A tryptophan sits in a loop of this site directly after three consecutive aspartates, so a greasy aromatic surface lies right beside dense negative charge. The target is an EF-hand domain-containing protein from Streptomyces, and EF-hand loops typically bind calcium. The sequence shown may be one domain of it.

Target: MTGNRSRTRSKGDGAMEGESDACTEVRAAFGRFDTDDDWLLDMSEFGRALARLTGRDRSPQEVERLFLVADVDGDGLISLPEFEDCVTQARCSRSG

The tryptophan is W39, and the aspartates are D36, D37 and D38. A second acidic loop carries D71, D73 and D75, followed by L77 and S79. Next to it, a helix presents P81, E82, E84 and D85. R27 is a positive exception at the edge.

The binder is an 83-residue minibinder made of helices.

Starting design: SMVFILLRKAKKSKDKKEIIRLLKEIGDIIMNEARDNLEMLIRVLKNLEEIYMKVKDERVRRKIKKNIILVRKLIRFIIRRMQ

A model of the two together, with the target as the first chain:
């Protein structure tokens, strides 16, 4: 019973007809690695969330580079919108 | 809005555990209901900063600071999309 109340519902909700399952998947990966449930990822969590979504491990240096770009204000933490943008840019670069 | 009720409760509370619980609920409401509302986020930020100025406990201050960071990032994200 404990541990399920607010974690998964808030982060897993929102898939609609016409909206891609990729957005739901990105939110789910974020939530999986947001261990403090504060809607912020540190660099380690960010790297693991990316690895889960892409199926590809990155070197610590590559993770740090991506993290620094995504963490626009330099607080050492990544919000859900920053993570979503990071993933979207990675996907657009591949397709374009 | 429920988020301002919770912020007022957190501001008045002297119970560290209650404040931490309220801050978690506030973060959830921010993400579920306020993340795209610039006016609301600015008001939330001002309230969080007021609580931060009053609270002395380091663990509670860390939680408040995390909420402040979250709100600042959301505000910046909205402003960036306006440009």
């Amino acid at each position: 019973m404990t541990g399920n109340r607010s974690r998964t519902r808030s982060k897993g909700d929102g898939a609609m007809e016409g909206e891609s399952d990729a957005c739901t998947e990105v939110r789910a990966a974020f939530g999986r690695f947001d261990t403090d449930d504060d809607w912020l990822l540190d660099m380690s969590e960010f790297g693991r969330a990316l690895a889960r979504l892409t199926g590809r491990d990155r070197s610590p240096q590559e993770v740090e580079r991506l993290f620094l770009v995504a963490d626009v204000d330099g607080d050492g933490l990544i919000s859900l919108p920053e993570f979503e943008d990071c993933v979207t840019q990675a996907r657009c670069s591949r397709s374009g | 809005s429920m988020v301002f009720i919770l912020l007022r409760k957190a501001k008045k509370s002297k119970d560290k555990k209650e404040i931490i619980r309220l801050l978690k609920e506030i973060g959830d409401i921010i993400m579920n209901e306020a993340r795209d509302n610039l006016e609301m986020l600015i008001r939330v930020l001002k309230n969080l900063e007021e609580i931060y100025m009053k609270v002395k406990d380091e663990r509670v201050r860390r939680k408040i600071k995390k909420n402040i960071i979250l709100v600042r990032k959301l505000i910046r994200f909205i402003i960036r999309r306006m440009q």

Binder helices 2 and 4 face the target. On helix 2, M31 rests against target W39 and L80, while D28 hydrogen-bonds to W39. Helix 4 supplies most of the remaining contacts, mixing lysines and arginines with I69, L70, L74 and F77. Structures and binding effects alike are computed here; none has been measured in an experiment.

## Variant 1: I69L

Binder I69 is on helix 4, where it packs against target L40, D75 and L77. The substitution to leucine keeps the side chain hydrophobic and the same size, but moves its branch point.

The predicted effect is strongly negative, and the starting design remains the parent. The model settles on no dependable placement for this variant, so L69 has no contacts to read. Leucine's different shape may fit less well between L40 and L77, but the contacts cannot confirm it.

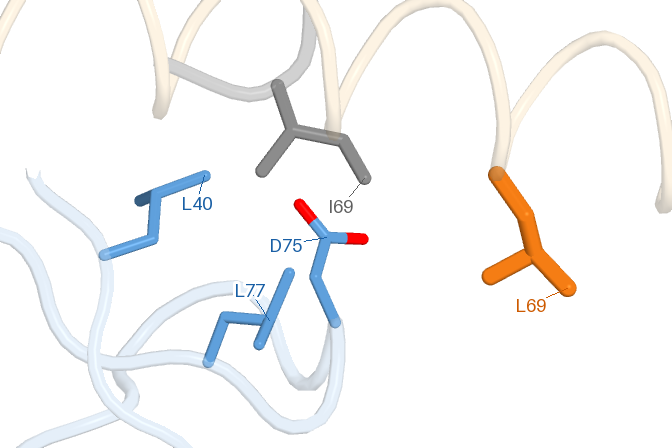
I69L laid onto the earlier design's pose, with target L40, D75 and L77; the old side chain is gray, the new one orange and the target's residues blue. The close-ups each come from a single predicted structure, whose polar contacts are dashed; the text counts only contacts that most of the models share.

## Variant 2: M31F and R76F

Two binder positions become phenylalanine. M31, on helix 2, packs on target W39 and L80. R76, on helix 4, packs on target D73 and forms a salt bridge with it.

The modelled interaction becomes much weaker, and neither substitution is kept. No trustworthy pose emerges, so the new rings cannot be assigned contacts. R76F removes a positive charge that was paired with an aspartate, a plausible part of the loss. How much M31F adds is unknown, because the two are never separated.

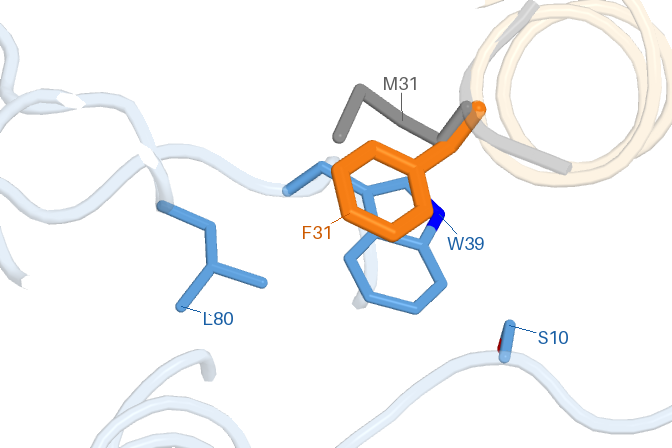
M31F on binder helix 2, with target S10, W39 and L80.

## Variant 3: N32L and K73L

In the parent, binder N32 on helix 2 hydrogen-bonds to target S10. K73, on helix 4, does far more: it packs along target L40, L77, S79 and E82, forms salt bridges with D71, D73 and E82, and hydrogen-bonds to the backbone of L77. Both residues become leucine.

This pair is expected to hurt binding badly, so the parent is unchanged. The model gives no reliable arrangement of the complex. Leucine can neither carry charge nor hydrogen-bond through its side chain, which probably matters most at position 73, though the pair alone cannot prove it.

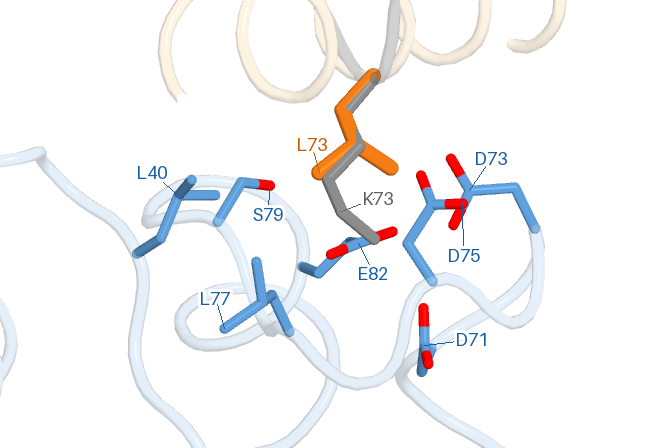
K73L laid onto the earlier design's pose, with target L40, D71, D73, D75, L77, S79 and E82.

## Variant 4: F77Y

Binder F77, near the end of helix 4, packs on target P81 and D85. Tyrosine keeps the aromatic ring and adds a hydroxyl group.

The modelled interface improves, and F77Y is carried forward in a new parent. Y77 still packs on P81 and D85, and now also hydrogen-bonds to D85. The likely reason is simple: the ring stays against the proline while the hydroxyl gives the neighboring acid a polar partner.

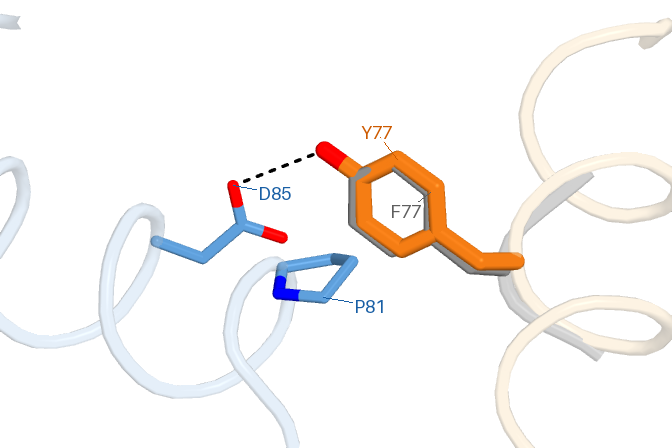
F77Y on binder helix 4, with target P81 and D85.

## Variant 5: L74Y

L74 lies on helix 4 of the binder and packs on target P81. The substitution exchanges a compact aliphatic side chain for a larger aromatic one with a hydroxyl.

Binding is predicted to diminish, by a plain margin, and L74 stays. Y74 still packs on P81, so the direct contact survives. The losses are elsewhere: binder R35 no longer forms its salt bridge with target E84, and Y77 no longer packs on D85. The bulkier residue perhaps disturbs its surroundings.

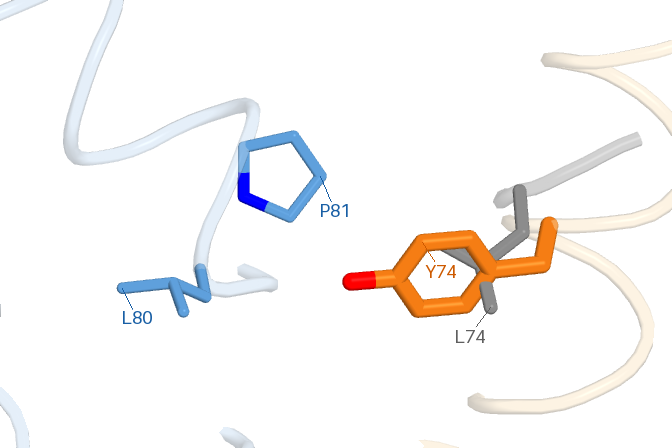
L74Y on binder helix 4, with target L80 and P81.

## Variant 6: K66E and I69V

Binder K66, on helix 4, forms salt bridges with target D36 and D38 and packs on L40 and L77. I69 packs on the same two hydrophobic residues. Here the lysine becomes a glutamate and the isoleucine a slightly smaller valine.

The modelled interface deteriorates sharply, and both substitutions are dropped. No firm pose is available to show what E66 and V69 would touch. Putting a negative charge opposite two aspartates should cause repulsion, which probably contributes, but the share due to I69V is not isolated.

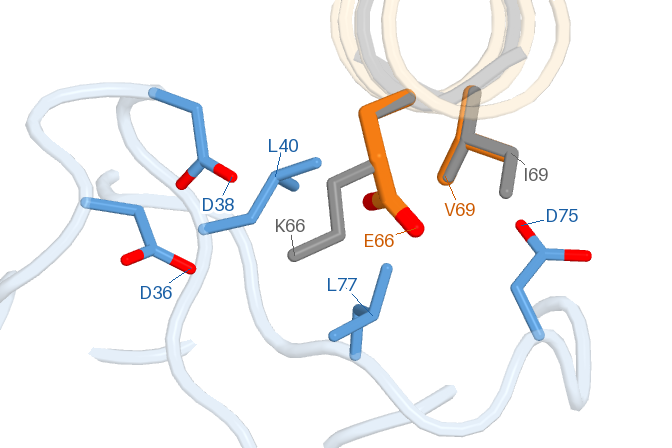
K66E and I69V laid onto the earlier design's pose, with target D36, D38, L40, D75 and L77.

## Variant 7: K66I and K73I

Both lysines on binder helix 4 become isoleucine. K66 bridges target D36 and D38 and packs on L40 and L77. K73 packs on L40, L77, S79 and E82, pairs with D71, D75 and E82, and hydrogen-bonds to the backbone of L77.

The predicted effect is negative and large; the parent keeps both lysines. The complex is not modelled with confidence, so replacement contacts are unknown. Two positive charges disappear from a strongly acidic surface, and the lost charge pairing is a reasonable explanation for the pair as a whole.

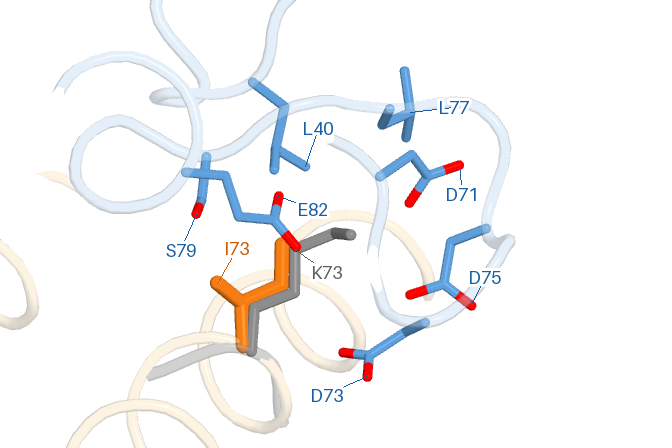
K73I laid onto the earlier design's pose, with target L40, D71, D73, D75, L77, S79 and E82.

## Variant 8: K66I and L70Y

K66 again becomes isoleucine, giving up its salt bridges to target D36 and D38 and its packing on L40 and L77. Alongside it, binder L70, which packs on target W39 and L40, becomes tyrosine.

A severe drop in binding is predicted, and the parent stands. The model offers no pose firm enough to place I66 or Y70. Loss of the lysine's charge beside the aspartates is one likely factor; whether tyrosine could work at position 70 by itself remains open.

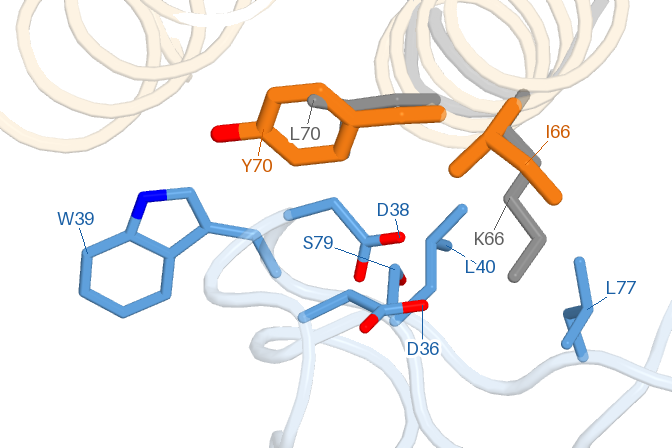
K66I and L70Y on binder helix 4, with target D36, D38, W39, L40, L77 and S79.

## Variant 9: K73F and L74W

Two neighbors on helix 4 become large aromatics. Binder K73 holds its packing on target L40, L77, S79 and E82, its salt bridges to D71, D75 and E82, and its hydrogen bond to the backbone of L77. L74 packs on P81.

The modelled interaction gets much weaker, so neither aromatic is retained. Their contacts cannot be read, as the predicted pose is not dependable. Phenylalanine offers no charge to the surrounding acids, a probable cost, while the effect of L74W cannot be split from it.

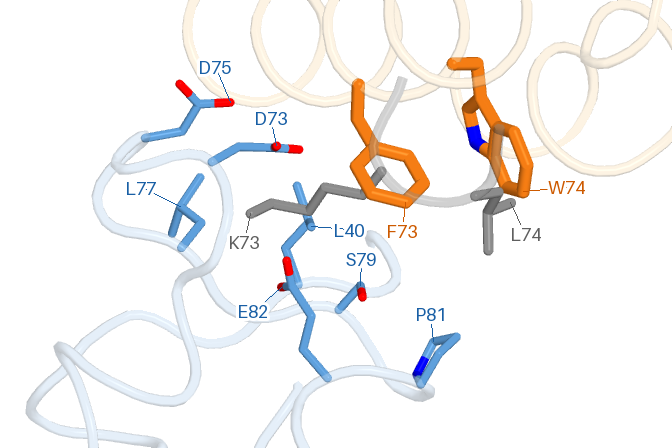
K73F and L74W on binder helix 4, with target L40, D73, D75, L77, S79, P81 and E82.

## Variant 10: R80E

Binder R80 is close to the end of helix 4 and packs on target V72, which lies between D71 and D73. Glutamate reverses the charge at this position.

This single substitution is expected to hurt a great deal, and R80 remains in the parent. E80 has no reliably modelled contacts. A negative side chain beside an acidic loop is likely to be repelled, even though the arginine itself shows only packing in this parent.

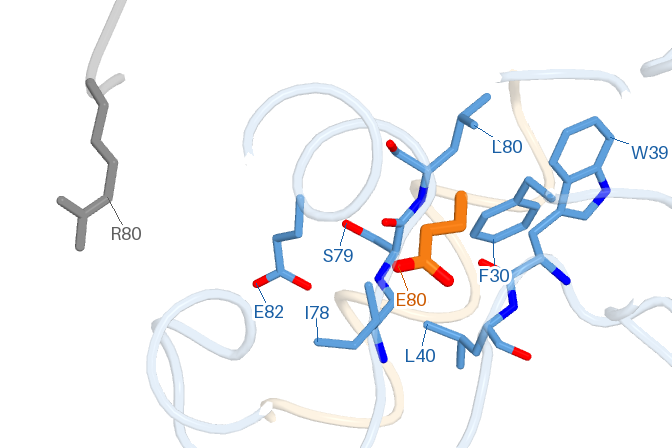
R80E laid onto the earlier design's pose, with target F30, W39, L40, I78, S79, L80 and E82.

## Variant 11: K73R and Y77F

K73R keeps the positive charge on the binder but brings a larger, differently shaped end group to the place where lysine packs on target L40, L77, S79 and E82, pairs with D71, D75 and E82, and hydrogen-bonds to the L77 backbone. Y77F removes the hydroxyl that hydrogen-bonds to target D85, while keeping the ring that packs on P81 and D85.

Binding is predicted to fall steeply, and the parent does not change. No confident contacts replace the old ones. Y77F simply restores the starting residue, which is already known to be less favorable in the model. The size of the drop hints that arginine's bulk also costs something at 73, but no variant tests K73R alone.

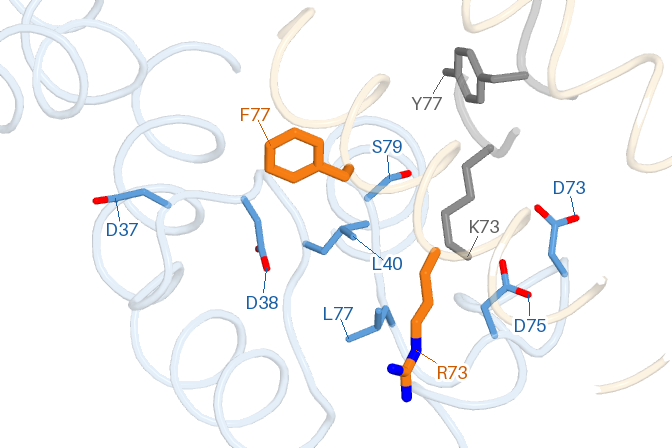
K73R and Y77F laid onto the earlier design's pose, with target D37, D38, L40, D73, D75, L77 and S79.

## Variant 12: R35F and K73S

Binder R35, in a loop, packs on target P81 and forms a salt bridge with E84, although it also lies near the like-charged R27. It becomes phenylalanine. K73, with its packing, its acidic partners D71, D75 and E82, and its bond to the L77 backbone, becomes the much smaller serine.

The predicted effect is negative, plainly so but not drastic, and both original residues stay. F35 finds no steady contact on the target. S73 keeps only a hydrogen bond to S79. Serine is too short and uncharged to replace lysine's network, which probably accounts for some of the loss.

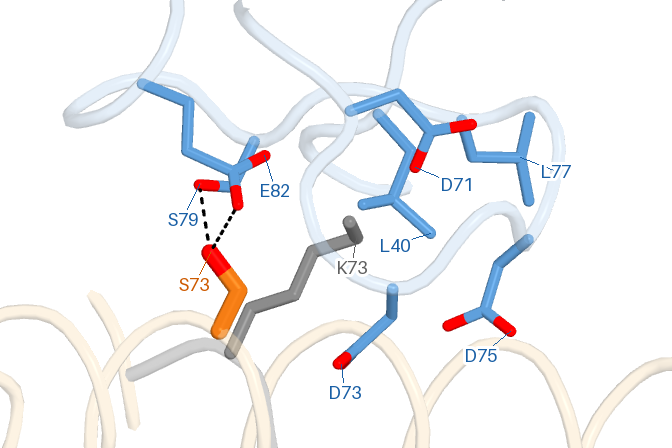
K73S on binder helix 4, with target L40, D71, D73, D75, L77, S79 and E82.

## Variant 13: D28F and K63R

Binder D28, on helix 2, hydrogen-bonds to target W39. K63, at the start of the helix 4 contact face, makes only slight contact with D36. The first becomes phenylalanine, the second arginine.

The pair is predicted to boost binding, and both substitutions join F77Y in the new parent. F28 makes only marginal contact with W39, so the old hydrogen bond is not replaced by firm packing. R63 hydrogen-bonds to the backbone of D36 and D37 and packs on D38. Elsewhere, N32 now hydrogen-bonds to target R27, and R80 forms a salt bridge with D73. Arginine's ability to make several polar contacts beside acids likely helps, but the gain belongs to the pair.

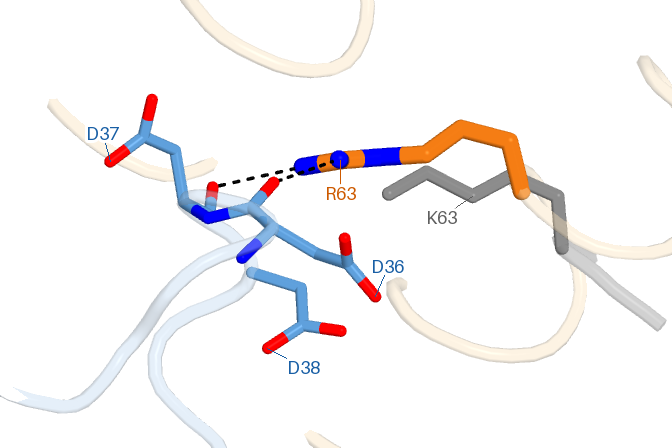
K63R on binder helix 4, with target D36, D37 and D38.

## Variant 14: K73E and Y77H

In this parent, binder K73 forms salt bridges with target D71, D73, D75 and E82, besides packing on L40, L77, S79 and E82 and bonding to the backbone of L77. It becomes glutamate. Y77, which packs on P81 and D85 and hydrogen-bonds to D85, becomes histidine.

The modelled interface is much worse, so the parent is kept. Neither new side chain has a trustworthy position. Reversing the charge among four acidic partners is the more obvious liability, but this pair does not show what histidine does at 77.

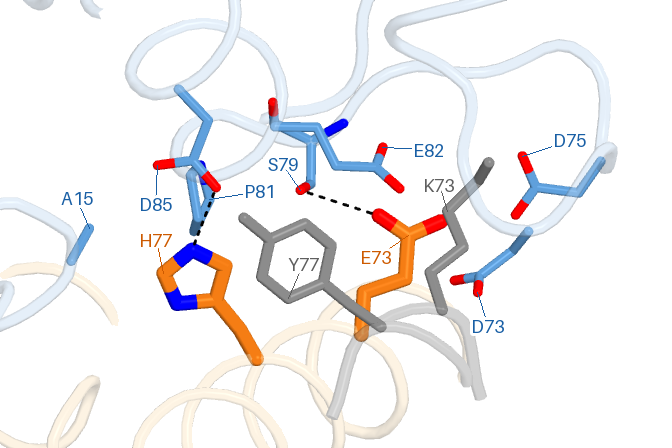
K73E and Y77H on binder helix 4, with target A15, D73, D75, S79, P81, E82 and D85.

## Variant 15: K73E

Here the glutamate stands alone. It replaces the same binder lysine, with its four acidic partners, its packing on target L40, L77, S79 and E82, and its hydrogen bond to the L77 backbone. Y77 is untouched.

The substitution by itself is expected to weaken binding greatly, and K73 stays. The model again yields no secure contacts for E73. Like charges facing each other offer a sound explanation, and this time no second edit clouds it.

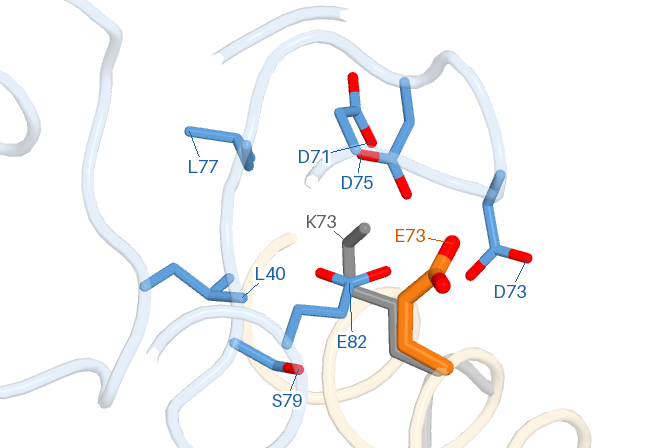
K73E laid onto the earlier design's pose, with target L40, D71, D73, D75, L77, S79 and E82.

## Variant 16: K73L

Leucine at 73 is now tested without a partner. It retains a hydrophobic chain but gives up the lysine's salt bridges to target D71, D73, D75 and E82 and its hydrogen bond to the L77 backbone.

The modelled interaction is again far weaker, leaving the parent as it is. L73 does pack, on target I78, S79 and E82, so contact alone is not enough. Also gone are the N32 hydrogen bond to R27 and the R80 salt bridge with D73. The missing positive charge is the likeliest cause.

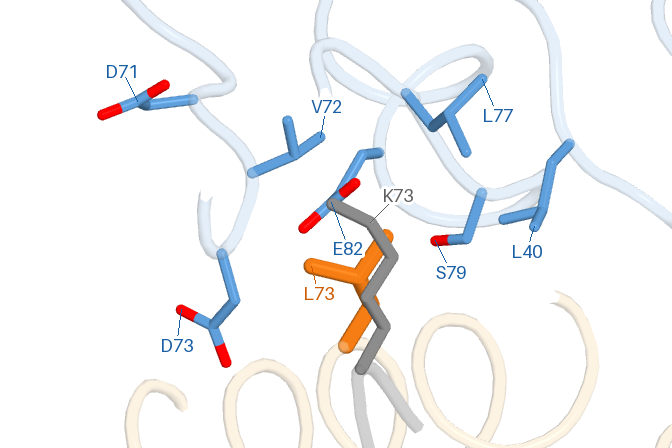
K73L on binder helix 4, with target L40, D71, V72, D73, L77, S79 and E82.

## Variant 17: K73H

Histidine replaces the same binder lysine, whose contacts are those of the parent above: four acidic partners, packing on target L40, L77, S79 and E82, and a bond to the L77 backbone. The new side chain is polar and aromatic, but shorter in reach.

Binding is predicted to decline, clearly though not dramatically, and K73 is retained. H73 packs on L40 and S79 and hydrogen-bonds to D75 and E82. Nearby, K66 shifts its packing from L40 to D38. Histidine's polarity probably saves part of the network, while the full set of salt bridges is lost.

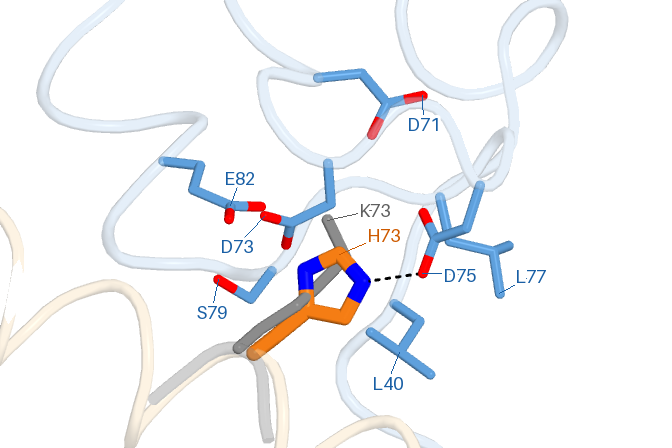
K73H on binder helix 4, with target L40, D71, D73, D75, L77, S79 and E82.

## Variant 18: L74Q and Y77F

Binder L74 packs on target P81, and Y77 packs on P81 and D85 with a hydrogen bond to D85. Glutamine makes the first position polar; phenylalanine removes the hydroxyl from the second.

The pair is predicted to diminish binding severely, and neither substitution is kept. Q74 hardly contacts P81, and F77 packs on P81 alone. R76 gains packing on D73, but M31 loses L80, N32 loses R27, and R80 loses its salt bridge with D73. A weaker hydrophobic grip on the proline and the missing hydroxyl may both contribute.

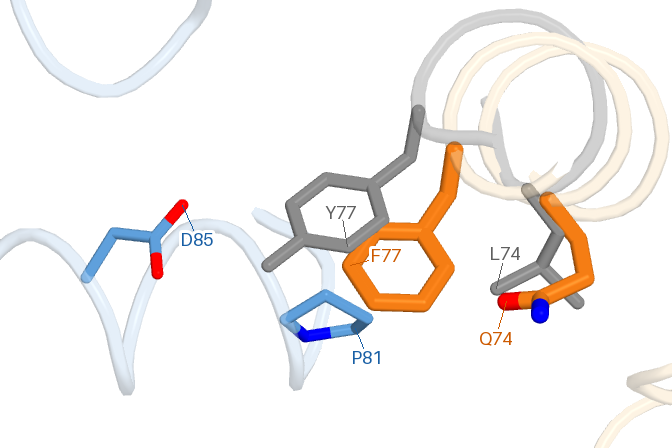
Y77F and L74Q on binder helix 4, with target P81 and D85.

## The final design

The best design is the parent established by D28F and K63R, which also carries F77Y. Its modelled interaction is much stronger than that of the starting design.

Final design: SMVFILLRKAKKSKDKKEIIRLLKEIGFIIMNEARDNLEMLIRVLKNLEEIYMKVKDERVRRRIKKNIILVRKLIRYIIRRMQ

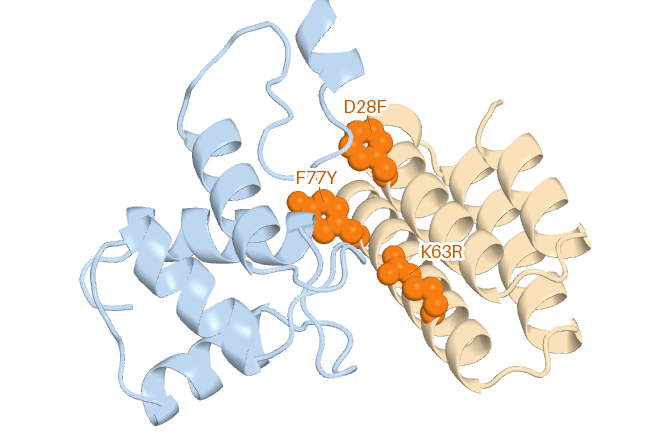
The whole final complex, with the target pale blue, the binder pale orange and the side chains that differ from the start shown as orange spheres.

## What this target wants from a binder

The predictions favor a helix that sets positive charge against the two acidic loops and hydrophobic side chains against W39, L40, L77 and P81.

Position 73 is the clearest case. It needs lysine: leucine and glutamate alone are each predicted to be very costly, and histidine alone plainly so. Serine, isoleucine, phenylalanine and arginine also fare worse, but only in pairs. Arginine's result warns that positive charge may not suffice there.

Keep positive charge at 66, 76 and 80 too. The support is firmest for R80, where glutamate fails alone; K66 and R76 are tested only in pairs. Arginine at 63 is favored together with phenylalanine at 28, with the credit undivided.

For the hydrophobic part, I69 and L74 are best left alone. Leucine at 69 and tyrosine at 74 each hurt by themselves in the model, so similar character does not guarantee a fit. M31 and L70 make sensible contacts with W39, but their replacements are never isolated. At 77, tyrosine is favored over phenylalanine, since it covers P81 and also reaches D85.

Above all, avoid acidic side chains facing the aspartate loops, and avoid trading a well-paired lysine for a greasy residue simply because L40 and L77 are nearby.